# Designing a helical minibinder against COQ4

A histidine, set in a helix between a lysine and an aspartate, marks our site on the ubiquinone biosynthesis protein COQ4 from Bacteroidota. Our binder has 87 residues and three helices.

Target sequence: MKNIRKRIMTYLAHEIALPYFRLMRKGYKFPYTVKQLQRFPDGTVGKELFHFFMNNKLDMLPYYEKHDIKHVVLGYPPTEEGEVSLQCFMLANGRITFPVLFSVMVGLIIMPDKWNVFSKAWKRGRTTHSLKNLDWFGLVPQQLNIVTNKIFQP

Starting binder: KPSLSSRLLSLLMFAAMVEAFVKLLKLKRNGGNSSKAFRYFYRFFDVFDDYADDDDDDDDDDDDDVDKVASLLVSYVIFVDLLDKAA

Predicted structure:
Amino acid sequence: MKNIRKRIMTYLAHEIALPYFRLMRKGYKFPYTVKQLQRFPDGTVGKELFHFFMNNKLDMLPYYEKHDIKHVVLGYPPTEEGEVSLQCFMLANGRITFPVLFSVMVGLIIMPDKWNVFSKAWKRGRTTHSLKNLDWFGLVPQQLNIVTNKIFQP
Amino acid sequence: KPSLSSRLLSLLMFAAMVEAFVKLLKLKRNGGNSSKAFRYFYRFFDVFDDYADDDDDDDDDDDDDVDKVASLLVSYVIFVDLLDKAA
Repeated sequence: MKNIRKRIMTYLAHEIALPYFRLMRKGYKFPYTVKQLQRFPDGTVGKELFHFFMNNKLDMLPYYEKHDIKHVVLGYPPTEEGEVSLQCFMLANGRITFPVLFSVMVGLIIMPDKWNVFSKAWKRGRTTHSLKNLDWFGLVPQQLNIVTNKIFQP
Repeated sequence: KPSLSSRLLSLLMFAAMVEAFVKLLKLKRNGGNSSKAFRYFYRFFDVFDDYADDDDDDDDDDDDDVDKVASLLVSYVIFVDLLDKAA
């Protein structure tokens, strides 16, 4: 009885909550649907973002798009160490906020064997020009190699 | 200056951070598959961080804040469900 009830609630959460969440894209800052991302030319940030969602079986969720663009542009995979590396990069780049600090701390505690990986990401962020004012959504139609050359060029 | 809805969101996010941290530690300790849960954890808190930056605006457009809170609450329910499945 409990297992059947739990299965029904889990099914409803995934089949109702996820479709409802996808429908909440009206009025959001991100102007593209997944279909529109698919239509971008090869090599653009938008096309690579589409591949990122498909290859990793991730739904495009309202307000999550900027985080997912950071994965594509900064080149950190959506793995445990890749997520922590992304935050280490942003922390060193100047995004000093409690959520970033907490996320880095969690990563350091949980994965002490990966501290050299996180140190590399931190150093990379420290030597990259500040991305504070970067228009992440405006990168979508641009060629990824041009974007990364501009961001990481001294 | 942050609005009342933004302060409430910050408190909810702090509680979510603590709960998620404890659940992630349990998954790692018990040898469960934590990869997907870990990924949603970091996606979720990056959204909160972006929202906190927008709270420095003196903008009176609170309808966008309500939509953000609703989106984050729905996302939180999905996130908790994924953590439970990974356990």

All structures and binding outcomes here come from computation, not measurement. Each step changes the parent sequence, meaning the best design so far, and is compared with it.

## Step 1: p.Asp50Trp

What happens if tryptophan replaces an aspartate in binder helix 2?

Prediction: The change is computed to be unfavorable. Asp50 forms salt bridges with target Lys66 and Arg95, which a bulky, uncharged ring cannot do. That may explain the result, but the variant cannot be placed reliably, so its contacts are unknown.

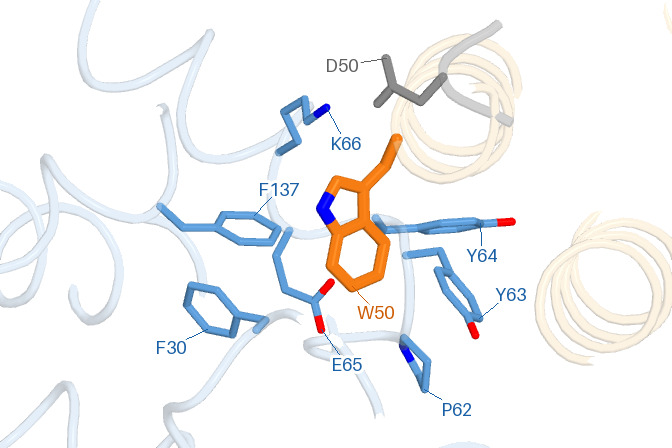
Binder p.Asp50Trp laid onto the parent's pose near target Tyr63 and Lys66, with the old side chain gray, the new one orange and target residues blue. The close-ups each come from a single predicted structure, whose polar contacts are dashed; the text counts only contacts that most of the models share.

## Step 2: p.Leu82Ser

Does it matter if a helix 3 leucine becomes small and polar?

Prediction: The change is predicted to be neutral, and the parent sequence stays. Neither side chain makes steady contact with the target, although binder Arg39 loses its hydrogen bond to the backbone of target Pro78.

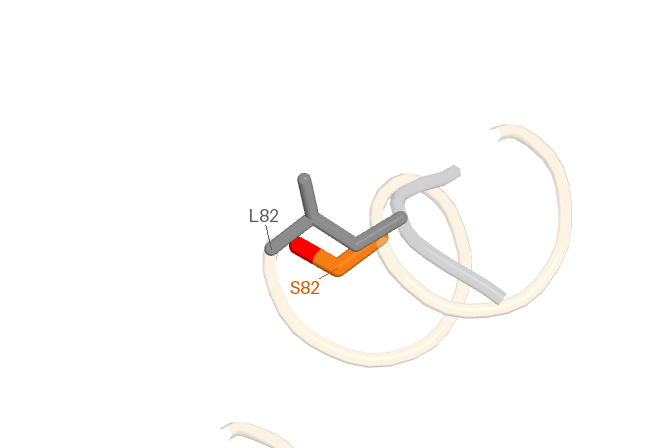
Binder p.Leu82Ser, with the old binder laid onto the new pose and no target residue close enough to draw.

## Step 3: p.Phe45Gly, p.Asp46Tyr, p.Ser71Tyr, p.Lys85Thr

How does the binder fare with one ring removed, two added and a lysine replaced?

Prediction: The calculation disfavors the set. In the parent, Phe45 rests on target Phe102, Ser71 touches target Tyr63, and Lys85 has no steady partner. Binder Asp46 hydrogen-bonds to target His67 and pairs with target Lys70. Losing that charge or the Phe45 ring could be costly, but no dependable pose emerges to show which matters.

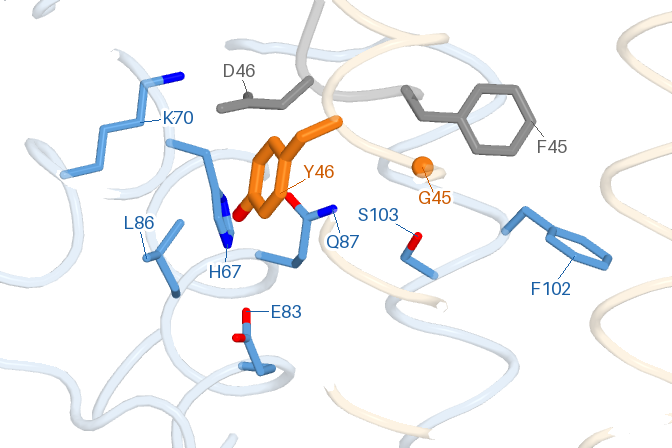
Binder p.Asp46Tyr and p.Phe45Gly near target His67, Lys70 and Phe102.

## Step 4: p.Arg43Gly

What follows from trading a helix 2 arginine for glycine?

Prediction: The change is predicted to be beneficial and is carried forward. Arg43 lies against target Leu58, Tyr64 and His67, hydrogen-bonds to the Asp59 backbone and forms a salt bridge with Asp68. Glycine only grazes Tyr64 and His67.

Elsewhere, binder Leu24 reaches target Ile110 and binder Lys36 bonds to the target Lys57 backbone, while binder Arg39 leaves target Pro78. Perhaps the long arginine keeps the helix from settling; its own contacts do not explain the gain.

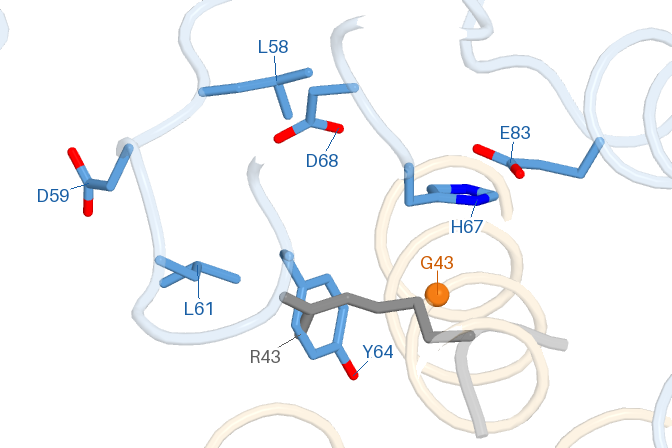
Binder p.Arg43Gly beside target Leu58, Tyr64, His67 and Asp68.

## Step 5: p.Asp53Ser, p.Asp67Lys, p.Val74Pro, p.Ile78Leu

What if two aspartates are replaced and two nonpolar residues in helix 3 are reshaped?

Prediction: This combination is favored by the calculation and becomes the parent sequence. Binder Ser53 gives up the salt bridge to target Arg95, and binder Lys67 loses the hydrogen bond to target Tyr20. Binder Pro74 keeps target Tyr63 but leaves target Leu18 and Phe21, while binder Leu78 preserves packing on target Pro62 and Tyr63. Binder Arg39 gains target Leu61. These mostly reduced contacts leave the improvement unexplained.

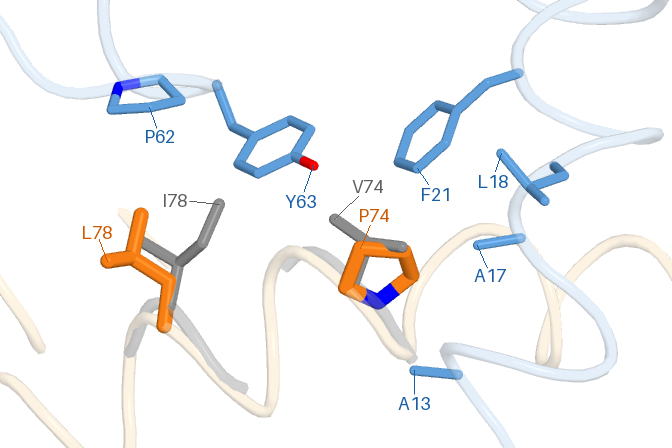
Binder p.Val74Pro and p.Ile78Leu near target Phe21, Pro62 and Tyr63.

## Step 6: p.Phe45Leu, p.Asp50Glu, p.Tyr51Asp, p.Ser75Tyr

How do these changes of size and charge across helices 2 and 3 combine?

Prediction: Together they are predicted to be deleterious. Binder Phe45 spans target Pro99, Phe102 and Ser103, whereas leucine reaches only Ser103. Binder Glu50 retains the salt bridge to target Lys66, Asp51 replaces packing on target Arg25 with a salt bridge, and Tyr75 still touches target Tyr63. The reduced nonpolar coverage at position 45 is a plausible cause, though it is not tested alone.

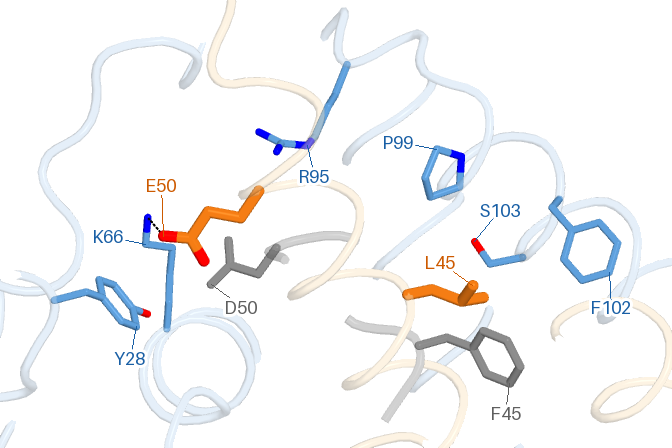
Binder p.Phe45Leu and p.Asp50Glu with target Lys66, Pro99, Phe102 and Ser103.

## Step 7: p.Phe21Tyr, p.Leu25Val

What do an added hydroxyl and a shorter side chain do in helix 1?

Prediction: The pair is computed to be unfavorable. Binder Phe21 covers target Val106, Ile109 and Ile110, but tyrosine keeps only Val106. Binder Val25 meets target Ile110 more firmly than leucine does. The hydroxyl may suit this greasy surface poorly, although valine, a weaker helix former, could also contribute.

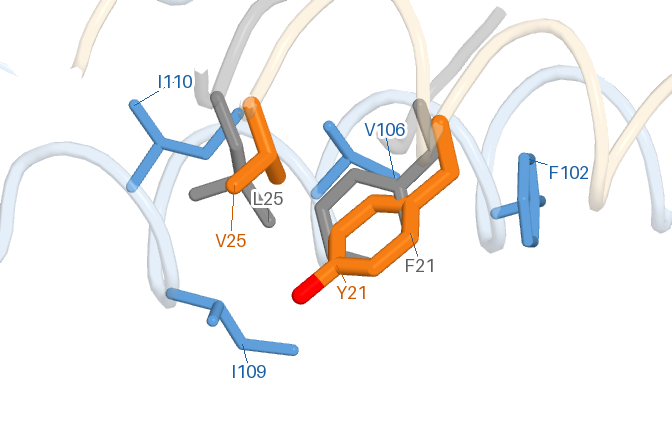
Binder p.Phe21Tyr and p.Leu25Val facing target Val106, Ile109 and Ile110.

## Step 8: p.Asn33Asp, p.Ser35Lys, p.Phe48Leu, p.Ala52Val

What comes of changing helix 2 and the loop leading into it?

Prediction: The set is computed to be favorable, so it is carried forward. Binder position 33 stays clear of the target, while Lys35 lies against target Thr79, which serine only brushes. Binder Leu48 keeps the contact with target Pro99, and Val52 reaches target Thr97 and Pro99, where alanine has no steady contact.

Binder Phe21 also gains target Phe102, and binder Leu78 and Leu82 gain target Tyr64. Broader packing probably helps, but no single change can take the credit.

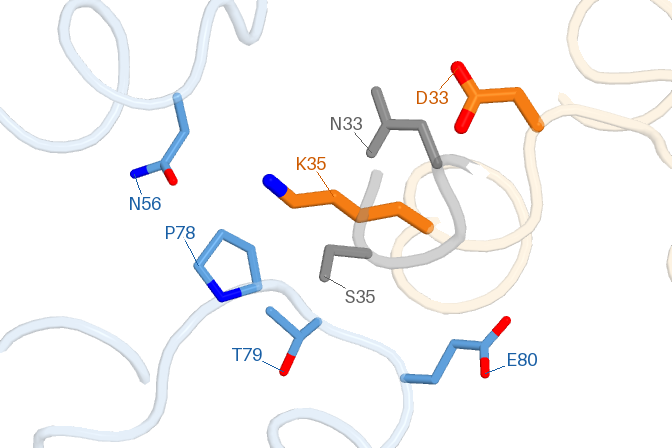
Binder p.Ser35Lys and p.Asn33Asp near target Pro78, Thr79 and Glu80.

## Step 9: p.Phe38Met, p.Phe44Leu, p.Asp49Glu, p.Asp84Ser

What if two phenylalanines and two aspartates are exchanged at once?

Prediction: The calculation strongly disfavors this variant. Binder Phe38 sits against target Glu80, Glu83, Val84 and Ile110; methionine keeps only Glu80 and Ile110. Binder Glu49 preserves the salt bridge to target Arg95 but loses the hydrogen bond to Thr97. Binder Leu44 gains a backbone hydrogen bond to target Tyr64, and Ser84 loses a marginal contact with target Lys6.

Binder Leu25 and Lys28 also leave target Ile110, suggesting that the flat ring at position 38 may support neighboring packing.

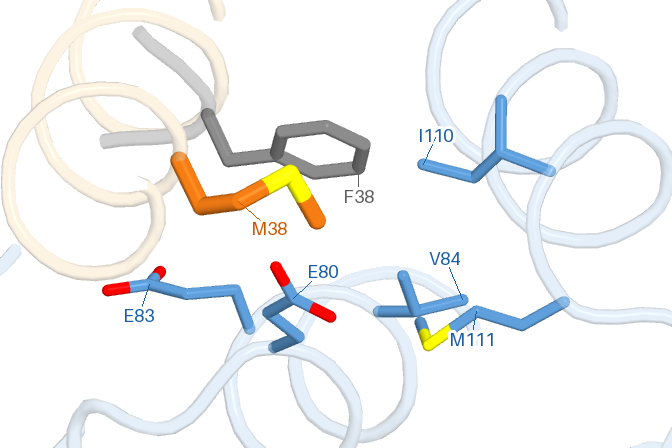
Binder p.Phe38Met among target Glu80, Glu83, Val84 and Ile110.

## Step 10: p.Tyr40Lys, p.Val52Ala

How does helix 2 respond to a new positive charge and a smaller nonpolar residue?

Prediction: These changes are predicted to be deleterious. Like tyrosine, binder Lys40 touches target Leu61 and hydrogen-bonds through its backbone to target Tyr64. Binder Ala52, however, loses target Thr97 and Pro99. That fits a useful role for valine, but the whole pose shifts, so the cause remains uncertain.

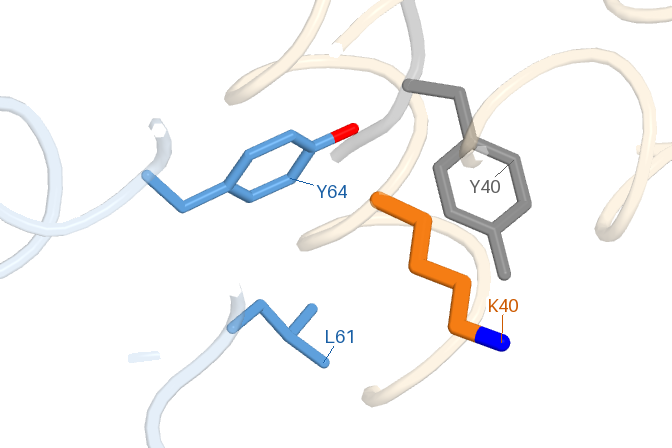
Binder p.Tyr40Lys beside target Leu61 and Tyr64.

## Step 11: p.Met17Ile, p.Phe45Tyr

What is the effect of a branched residue in helix 1 and a hydroxyl in helix 2?

Prediction: The pair is computed to be strongly unfavorable. Flexible binder Met17 extends across target Phe98, Pro99 and Phe102, while isoleucine reaches only Phe102. Binder Tyr45 keeps the same partners as phenylalanine, but binder Phe21 loses target Phe102. Isoleucine's shorter reach, a poorly accommodated hydroxyl, or both could be responsible.

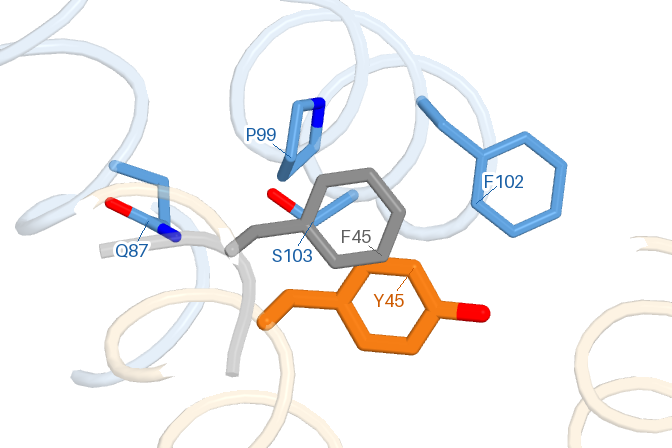
Binder p.Phe45Tyr near target Gln87, Pro99, Phe102 and Ser103.

## Step 12: p.Phe79Tyr, p.Val80Met

What happens when two adjacent helix 3 residues grow larger?

Prediction: The pair is predicted to be beneficial and joins the parent sequence. Binder position 79 only skims target Tyr64 with either ring, and position 80 has no steady partner before or after. The contacts offer no explanation, though methionine generally suits a helix better than valine.

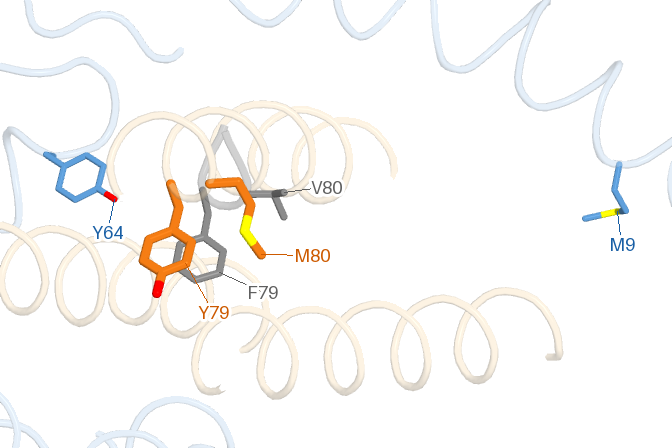
Binder p.Phe79Tyr and p.Val80Met with target Met9 and Tyr64.

## Step 13: p.Ser6Gln

Does a longer polar side chain early in helix 1 make a difference?

Prediction: The change is predicted to be neutral and is not retained. Neither residue steadily touches the target, which probably explains the tolerance.

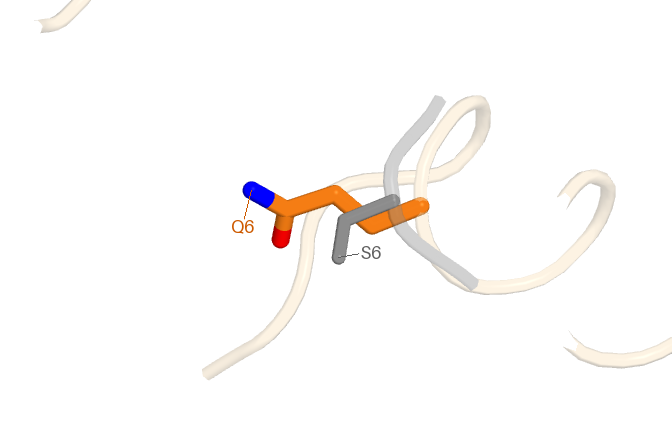
Binder p.Ser6Gln, with no target residue near enough to draw.

## Step 14: p.Phe38Gly, p.Ser71Trp, p.Tyr79Val, p.Leu82Val

What if three side chains shrink while another grows?

Prediction: The set is strongly disfavored by the calculation. Binder Gly38 abandons the ring's packing on target Glu80 and Ile110 and scarcely reaches Glu83. Binder Leu82, unengaged in step 2, now rests on target Leu61 and Tyr64, and valine loses both. Binder Trp71 gains target Arg25 and Val79 moves onto target Tyr64, apparently without compensating. As in step 9, removing Phe38 accompanies binder Leu25 leaving target Ile110.

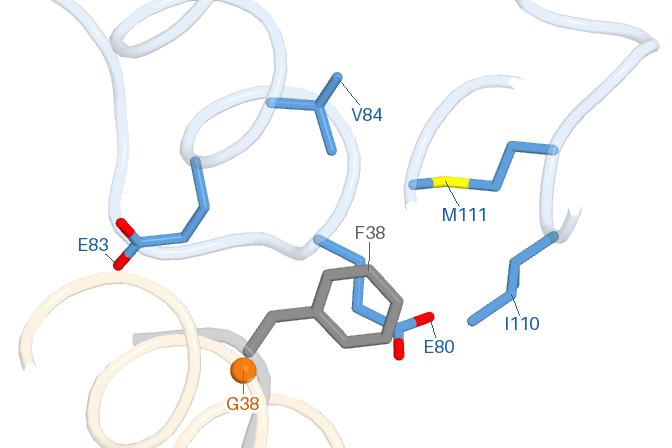
Binder p.Phe38Gly near target Glu80, Glu83, Val84 and Ile110.

## Step 15: p.Phe21Leu, p.Leu24Ile, p.Lys35Ala, p.Leu48Phe

How do three nonpolar swaps and a lysine trimmed to alanine fare?

Prediction: They are predicted to be strongly deleterious. Binder Phe21 spans target Phe102, Val106 and Ile110, but leucine keeps only Val106. Binder Ile24 loses a faint contact with target Ile110, and Ala35 barely reaches target Thr79. Binder Phe48 holds target Pro99, while binder Met17 and Val52 lose it. The restored ring may displace its neighbors, adding to the loss at position 21.

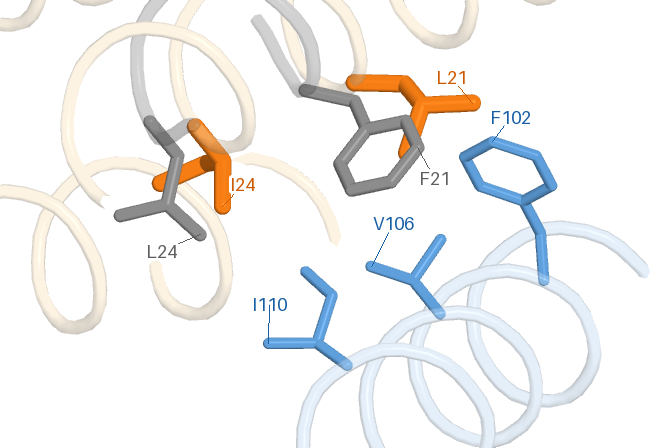
Binder p.Phe21Leu and p.Leu24Ile facing target Phe102, Val106 and Ile110.

## The resulting design

The best design comes from step 12 and includes the changes from steps 4, 5 and 8. Its predicted binding is far better than the starting binder's, with a confidently modelled interface.

Final binder: KPSLSSRLLSLLMFAAMVEAFVKLLKLKRNGGDSKKAFRYFYGFFDVLDDYVSDDDDDDDDDDDDVKKVASLLPSYVLYMDLLDKAA

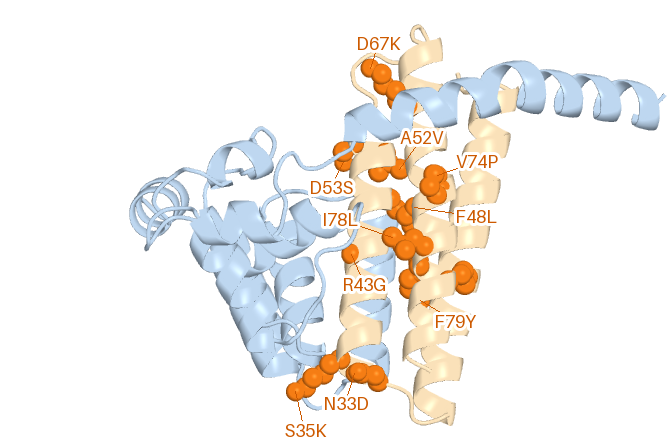
The final complex, with the target pale blue, the binder pale orange and side chains that differ from the start as orange spheres.

## What does this target want?

The predictions favor broad nonpolar coverage of the target surface from Phe98 to Ile110. That means methionine at binder position 17, phenylalanines at 21, 38 and 45, and compact Leu48 and Val52 around target Pro99. Binder Tyr42, never varied, hydrogen-bonds to the backbone of target Ser103 and Gly107. In helix 3, Pro74, Leu78 and Leu82 cover the target loop and helix from Leu61 to Tyr64.

The polar patch is matched by binder carboxylates: Asp46 for target His67 and Lys70, Asp49 for Arg95 and Thr97, and Asp50 for Lys66. Glycine is favored over arginine at binder position 43, and binder Arg39 ultimately takes over the bonds to target Asp59 and Asp68.

The predictions argue against bulky rings in place of Asp46 or Asp50, and against shrinking Phe21, Phe38 or Phe45. Tyrosine at 21 or 45 also appears only in disfavored variants. Most of this evidence comes from combined changes, so the overall pattern is firmer than any single assignment.